# Designing a nanobody against a DUF4430 domain-containing protein

The target is a DUF4430 domain-containing protein from Erysipelotrichaceae: MNNEKEMDCRGRDFGRNSGLCAGLQRVKTETVAGAKTINVTVVNEIDGTELFSGAIKTDAETLGGMLEGAPELKAKMETSTYGRLLTALLDVEQGDMATGPWWLYESENNEACKTAGFCPAVDETPIQDQDQFTFKYTDSY

Starting nanobody, numbered sequentially along the chain: EVQLVESGGGLVQTGDSLRLSCAASGSAFSKFLMAWFRQAPGKQRELVARVSSKGKTKYADFAKVRFTISRDTAKQTVYLQMSSLRPEDTAVYYCAVIVPHVPYWGQGTQVTVSS

Predicted starting complex, target first:
């Protein structure tokens, strides 16, 4: 029992005695659940607070997929004729579409945002490892 | 819900200037980011310049020196002043309003610069 839990560890046993089994390999498998790391900052510009800053690991192909698969961001999205639109993050709801406040987002290194000159809708924005996104709740656009 | 009408395009010679205009209708102009894009034959549509509802501008590198975007809230109009035109500026120029992350396009106006 002890060795199997630690071991798989058979850690084989490379001459190390890590009866703890340093988890060699189960730790590895547990940490690879997302091949991409997306660096996310979320700010409320109306009150000046930073709501989130951190790395999100994801296998998603788009910004929308990343948001859907990241429960720590508490994203809400609504389907529209333009695809899904981001309507909430971290319990902060977007205001009226005509008057705001809005959830905006930008990236200095995402290729779709750079090519288009603005970040497209969440499902039209492919993501790559190490992309950085800032989400801003703001009444200025 | 918003309508965008471009004008001011045409055939000009290398070195000429042109001023493009985009008249916006509806409630979109004063609240949203406005932009000019262009698309040459066989190329992707590319940003030329954009101007925020508060007047902050951003330009593509090719446009920084020769082109100026501006907006006139009283007339609900956005302009692109183009100077020192070159044959590579030949394209259809599109006005756009960006309603958070979704662009709405005008029909475009052709600019042709002969050598």
């Amino acid at each position: 029992m002890n060795n199997e839990k630690e071991m798989d560890c058979r850690g084989r046993d490379f001459g190390r005695n890590s009866g703890l089994c340093a988890g060699l390999q189960r730790v590895k498998t547990e940490t690879v659940a997302g091949a991409k790391t997306i660096n996310v900052t979320v700010v409320n510009e109306i009150d000046g607070t930073e709501l989130f800053s951190g790395a999100i690991k994801t296998d998603a192909e788009t910004l929308g997929g990343m948001l859907e698969g990241a429960p720590e961001l508490k994203a809400k999205m609504e389907t529209s004729t333009y695809g899904r639109l981001l309507t909430a993050l971290l319990d902060v709801e977007q205001g009226d579409m005509a008057t705001g406040p809005w959830w905006l987002y930008e990236s200095e290194n995402n290729e779709a945002c750079k090519t288009a000159g603005f970040c497209p809708a969440v499902d039209e924005t492919p993501i790559q490892d190490q992309d950085q996104f800032t989400f801003k709740y703001t009444d200025s656009y | 819900e918003v309508q965008l009408v471009e004008s001011g395009g045409g055939l000009v010679q290398t070195g000429d200037s042109l001023r493009l205009s985009c008249a916006a209708s509806g409630s979109a102009f004063s609240k949203f980011l406005m932009a000019w894009f262009r698309q040459a034959p066989g190329k992707q549509r590319e940003l030329v310049a954009r101007v925020s509802s508060k007047g902050k501008t951003k330009y593509a590198d090719f446009a920084k020196v020769r082109f100026t975007i501006s907006r006139d809230t009283a007339k609900q109009t956005v302009y692109l002043q183009m100077s020192s035109l070159r044959p590579e500026d030949t394209a259809v120029y599109y006005c756009a309003v960006i309603v958070p992350h979704v662009p709405y396009w005008g029909q475009g106006t052709q600019v042709t610069v002969s050598s």

Nothing here comes from an assay: all structures and effects on binding are a model's predictions.

## CDR3 and its neighbouring loops

What happens when CDR3 takes P to A at position 100, V to I at position 102 and Y to F at position 104?

Prediction: Binding is improved, and this design becomes the parent for further mutations. Binder A100 keeps target M97, gives up proline's contacts with W102 and L104, and forms a backbone hydrogen bond to Y141. The longer I102 reaches target L85 as well as Y82. Binder F104 still rests against Y82, without tyrosine's hydrogen bond. No single mutation can be credited.

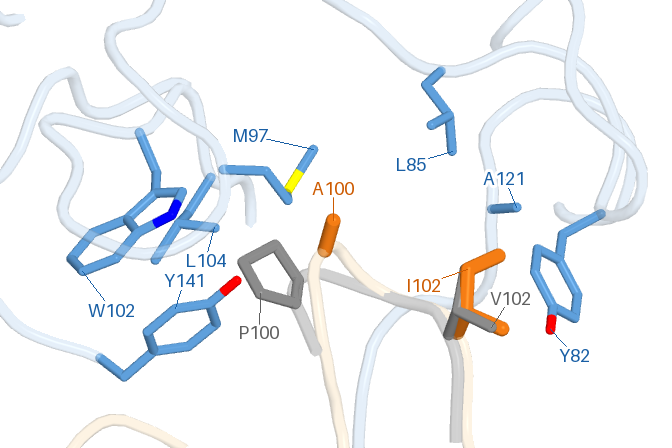
P to A at position 100 and V to I at position 102 near target Y82, L85, M97 and Y141, with old side chains gray, new ones orange and target residues blue. The close-ups each come from a single predicted structure, whose polar contacts are dashed; only those that persist from model to model count as bonds in the text.

What about L to V at position 33, S to K at position 53 and P to N at position 103, one in each CDR?

Prediction: Together they are expected to hurt, so the parent stays. Binder K53 hydrogen-bonds to the backbone of target Y141, but V33 has no lasting contact and N103 loses proline's fit against target F118. Giving up that nonpolar contact may be part of the cost.

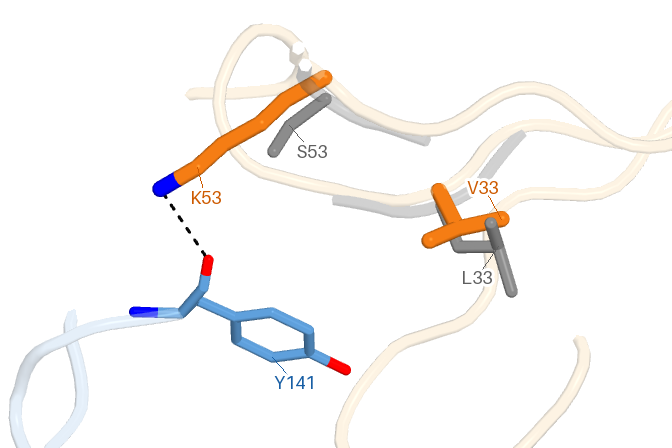
S to K at position 53 and L to V at position 33 beside target Y141, with the old binder overlaid on the new pose.

How does the parent respond to M to V at position 34, in CDR1, and V to I at position 99, in CDR3?

Prediction: The pair is expected to help, and both mutations are carried forward. Binder position 34 has no lasting target contact before or after, while I99 trades valine's contact with target M97 for a graze of Y141. These contacts do not explain the gain.

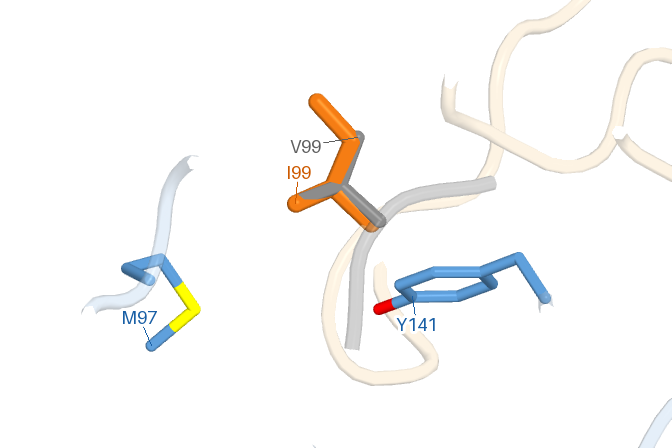
V to I at position 99, with target M97 and Y141.

What follows from S to F at position 53, in CDR2, and A to M at position 100, in CDR3?

Prediction: Binding is essentially unchanged, and neither mutation is kept. Binder M100 adds contacts with target L85, Q94 and W102. Binder F53 retains the backbone pairing with target Y141 but loses serine's additional hydrogen bond. The effects may cancel, or both may be small.

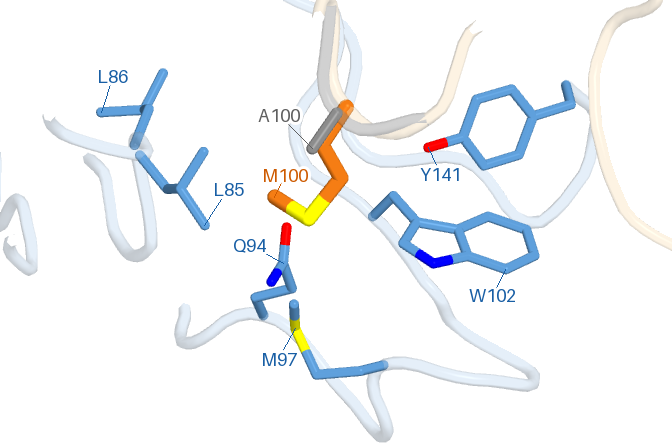
A to M at position 100 among target L85, Q94, M97 and W102.

## Along CDR3

What does I to M at position 98 do?

Prediction: It diminishes modelled binding. Methionine still meets target F118, but nearby binder H101 loses its packing against target C119 and P120. Branched isoleucine may brace the loop better than flexible methionine.

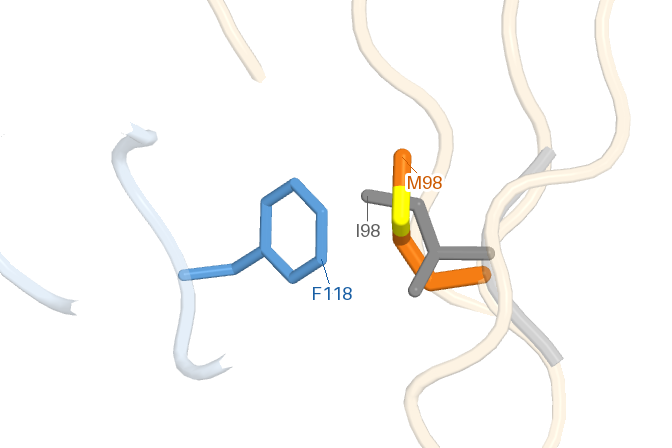
I to M at position 98 against target F118.

And H to Q at position 101?

Prediction: A large loss is expected. Binder H101 nestles against target L104, Y105, C119 and P120, and hydrogen-bonds to the backbones of Y105, C119 and A121. Glutamine holds only Y105. Its amide can form hydrogen bonds, but apparently cannot replace a flat ring that both fills this site and orients its polar atoms.

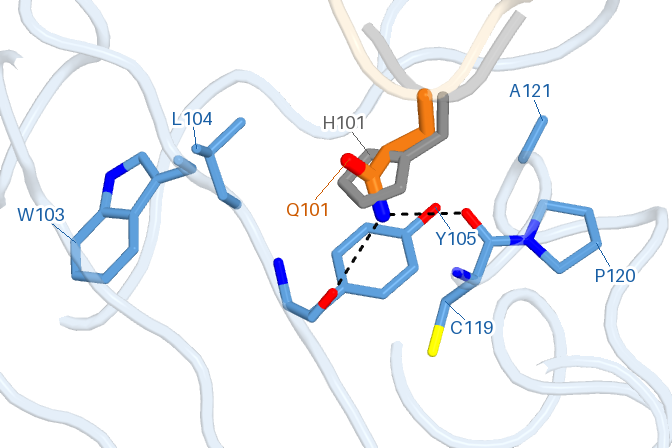
H to Q at position 101, with target L104, Y105, C119, P120 and A121.

How does F to G at position 104 fare?

Prediction: It is expected to hurt. Binder F104 lies against the aromatic target Y82, whereas glycine, with no side chain, makes no lasting contact. The missing ring is the likely cause, although a looser backbone could contribute.

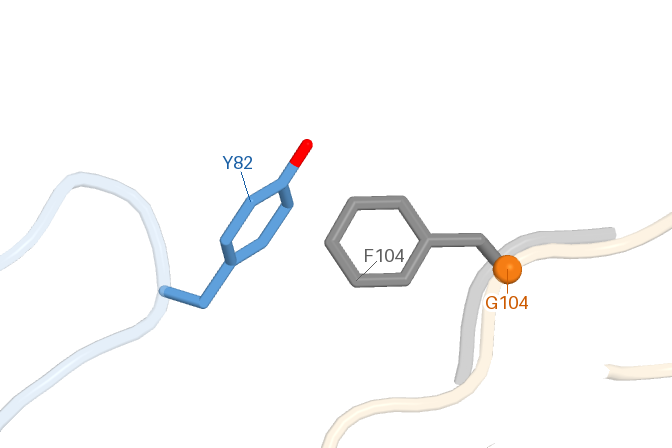
F to G at position 104 beside target Y82.

What is the effect of I to F at position 99?

Prediction: Modelled binding is reduced. Where isoleucine only grazes target Y141, phenylalanine presses against both Y141 and M97. However, binder F32 loses target W102, and binder A100 loses M97. The larger ring seems to make its contacts at its neighbours' expense.

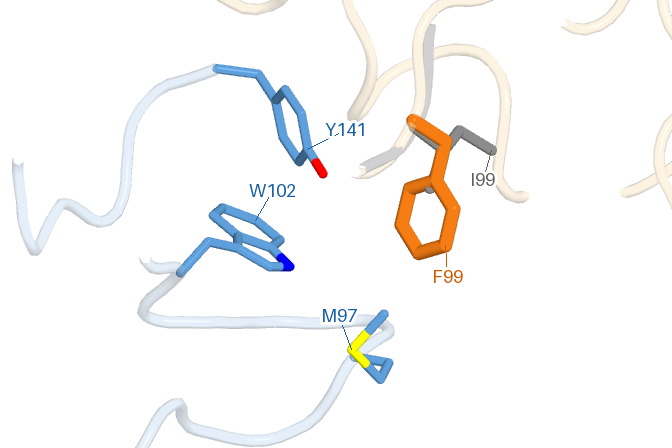
I to F at position 99 near target M97, W102 and Y141.

## Around target W102, F118 and Y141

What if F to Y at position 32, in CDR1, accompanies I to L at position 99?

Prediction: The combination is expected to be harmful. Binder L99 and L33 settle against target Y141, but Y32 loses phenylalanine's contact with target W102 and only brushes A98 and Y141. The added hydroxyl may suit this aromatic patch poorly, though the design does not separate the mutations.

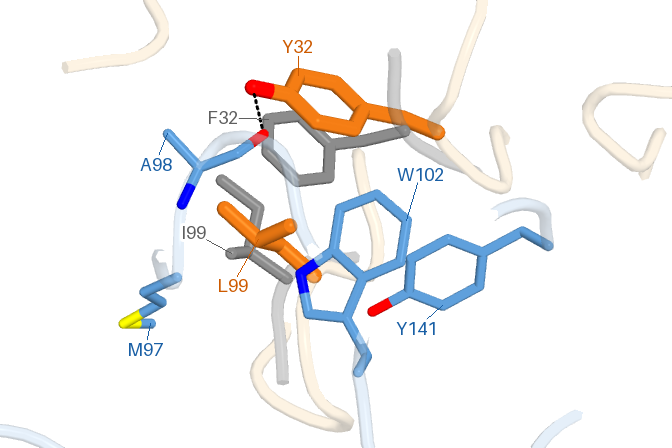
F to Y at position 32 and I to L at position 99, with target A98, W102 and Y141.

What comes of I to T at position 98, in CDR3?

Prediction: Computed binding is reduced. Threonine still touches target F118, yet binder H101 loses packing against target C119 and P120, and framework L47 parts from target G117. Threonine is branched like isoleucine but smaller and polar, which suggests that branching alone is insufficient.

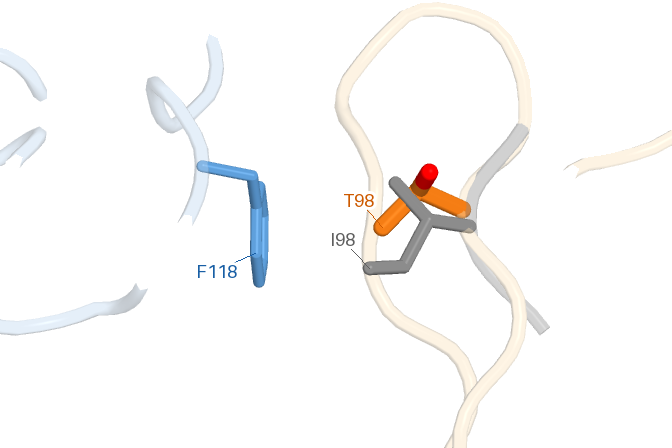
I to T at position 98 next to target F118.

And I to A at position 98?

Prediction: This is expected to hurt greatly. Alanine also stays in touch with target F118, while binder L47 loses target G117 and binder H101 loses target P120. Taken with methionine and threonine, this suggests that isoleucine's nonpolar bulk and shape support the surrounding interface.

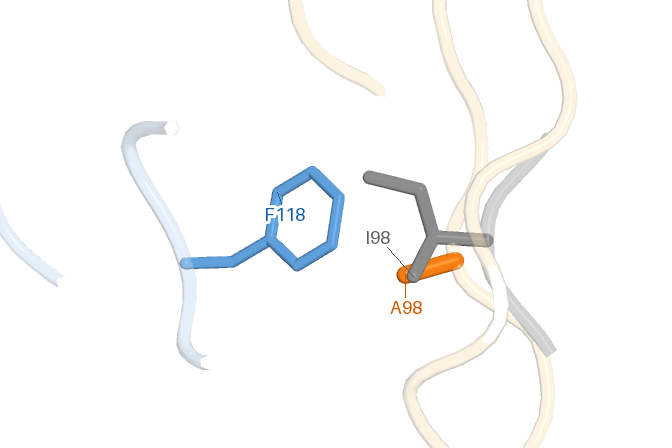
I to A at position 98 next to target F118.

How do F to N at position 32 and A to P at position 100 work together?

Prediction: Modelled binding is sharply reduced. Binder N32 loses target W102 and only skims Y141. The restored P100 touches target W102, L104 and Y141, but gives up M97 and the backbone hydrogen bond to Y141. Both the lost aromatic ring and proline's lack of a backbone NH could matter.

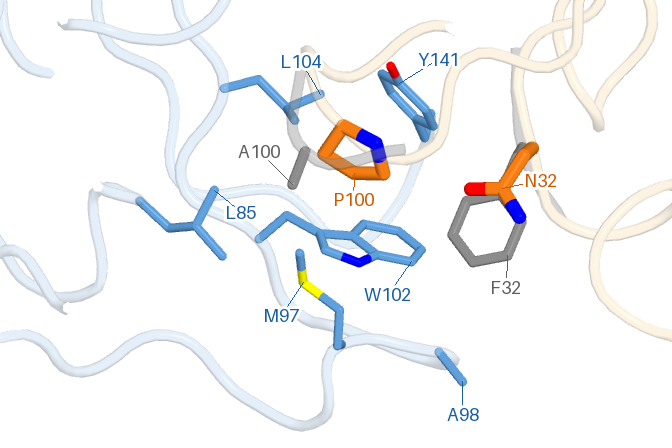
A to P at position 100 and F to N at position 32 amid target M97, W102, L104 and Y141.

What results from S to R at position 53, I to L at position 98 and I to Y at position 99?

Prediction: A large loss is expected. In CDR2, R53 forfeits serine's hydrogen bonds to target Y141, and binder K54 slips off target S140. In CDR3, L98 keeps target F118 and gains a backbone hydrogen bond to Y141, while Y99 meets target M97. Disturbing CDR2 is one plausible cause, but single substitutions at 98 and 99 are also predicted to hurt.

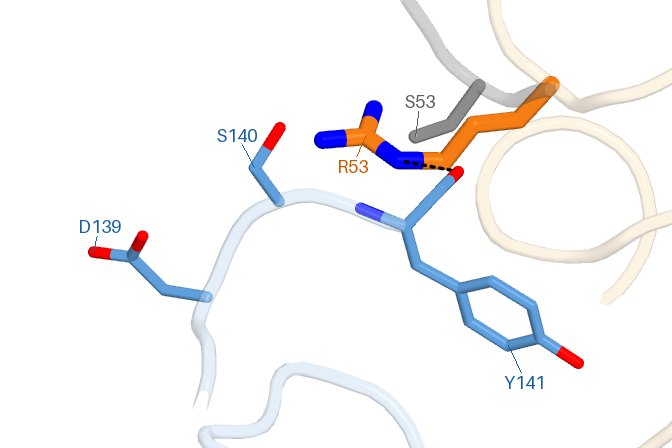
S to R at position 53 by target D139, S140 and Y141.

What does F to R at position 32 do alone?

Prediction: It is expected to diminish binding. Arginine keeps target Y141 and adds a hydrogen bond to the backbone of target A98, but loses W102. Tyrosine and asparagine lose that contact too, so phenylalanine's nonpolar ring appears the better partner for the tryptophan.

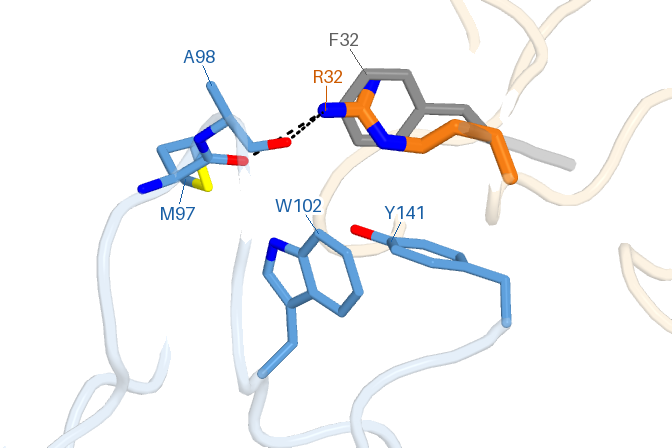
F to R at position 32, with target A98, W102 and Y141.

## CDR2 and its surroundings

What happens with L to G at position 33, S to G at position 52 and H to D at position 101?

Prediction: The set is expected to be very harmful. The model cannot place this binder reliably, so its new contacts cannot be read. In the parent, L33 and S52 only brush target Y141, whereas H101 is extensively engaged. Replacing that ring with a short, charged side chain is the main suspect, though the glycines may also loosen their loops.

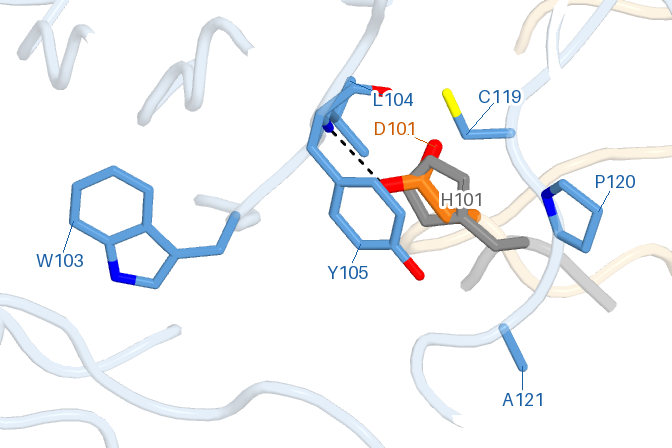
H to D at position 101, with target L104, Y105, C119 and P120.

What about S to K at position 52?

Prediction: It boosts modelled binding, and this design becomes the parent. Where serine only grazes target Y141, lysine lies against it and forms a salt bridge with target E106. A long hydrocarbon stem with a positive tip plausibly suits both partners. Binder K31, L33 and F37 gain contacts with target W102, Y141 and A116 respectively, although binder L47 loses G117 and H101 no longer packs against C119.

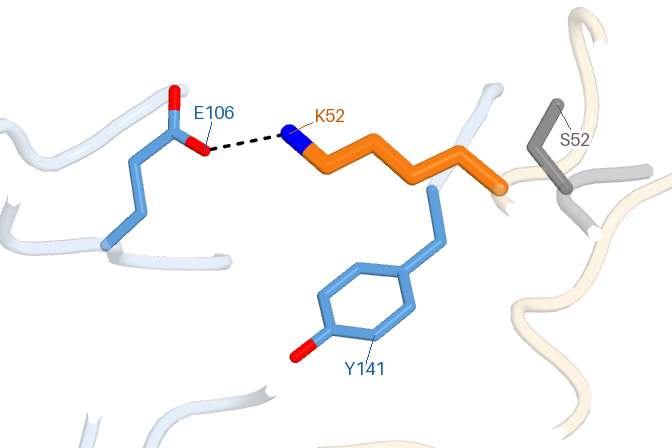
S to K at position 52, with target E106 and Y141.

How does CDR2 respond to K to I at position 52, S to T at position 53 and K to Q at position 54?

Prediction: Computed binding is greatly reduced, so the parent stays. Binder I52 cannot form the salt bridge with target E106, and T53 loses serine's hydrogen bonds to target S140 and Y141. Binder K31, L33 and L47 lose contacts too. A new hydrogen bond from binder Q54 to S140 apparently cannot compensate, though no mutation's share is isolated.

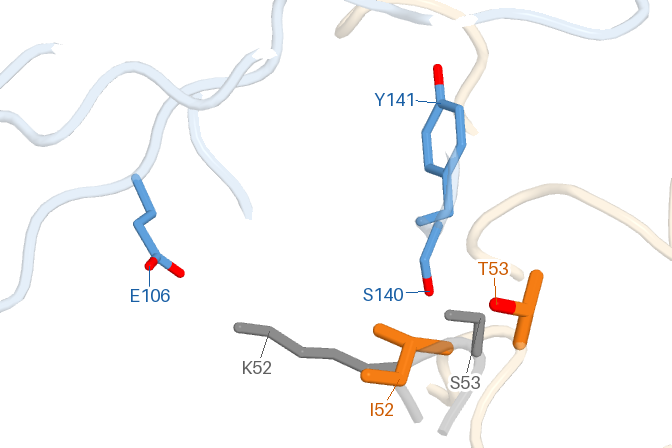
S to T at position 53 and K to I at position 52 near target E106, S140 and Y141.

## The whole interface

The best design, a large predicted gain over the start, is: EVQLVESGGGLVQTGDSLRLSCAASGSAFSKFLVAWFRQAPGKQRELVARVKSKGKTKYADFAKVRFTISRDTAKQTVYLQMSSLRPEDTAVYYCAVIIAHIPFWGQGTQVTVSS

It carries M to V at position 34, S to K at position 52, V to I at position 99, P to A at position 100, V to I at position 102 and Y to F at position 104.

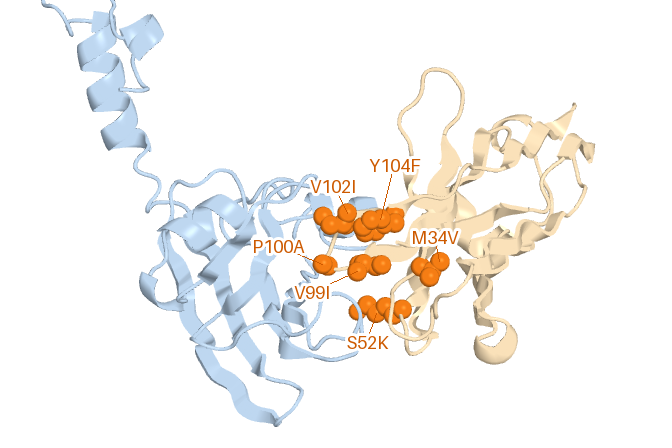
The final complex, with the target pale blue, the binder pale orange and side chains that differ from the start as orange spheres.

The predictions favor a CDR3 built around H101, whose ring fits against target L104 and Y105 and hydrogen-bonds to the target backbone. Around it they favor nonpolar partners for the target's aromatic residues: binder I98 and P103 against F118, I102 and F104 against Y82, and F32 against W102. In CDR2 they favor a long, positive K52 reaching target E106 and a small, polar S53 bonding to the target's terminal residues. Support for binder V34, S53, A100, I102 and P103 comes only from combined mutations.

They disfavor replacing H101, reshaping or shrinking I98, putting an aromatic ring at 99, making position 32 more polar, or removing the ring at 104. Extra contacts alone do not ensure a predicted gain, so each needs weighing against what its neighbours lose.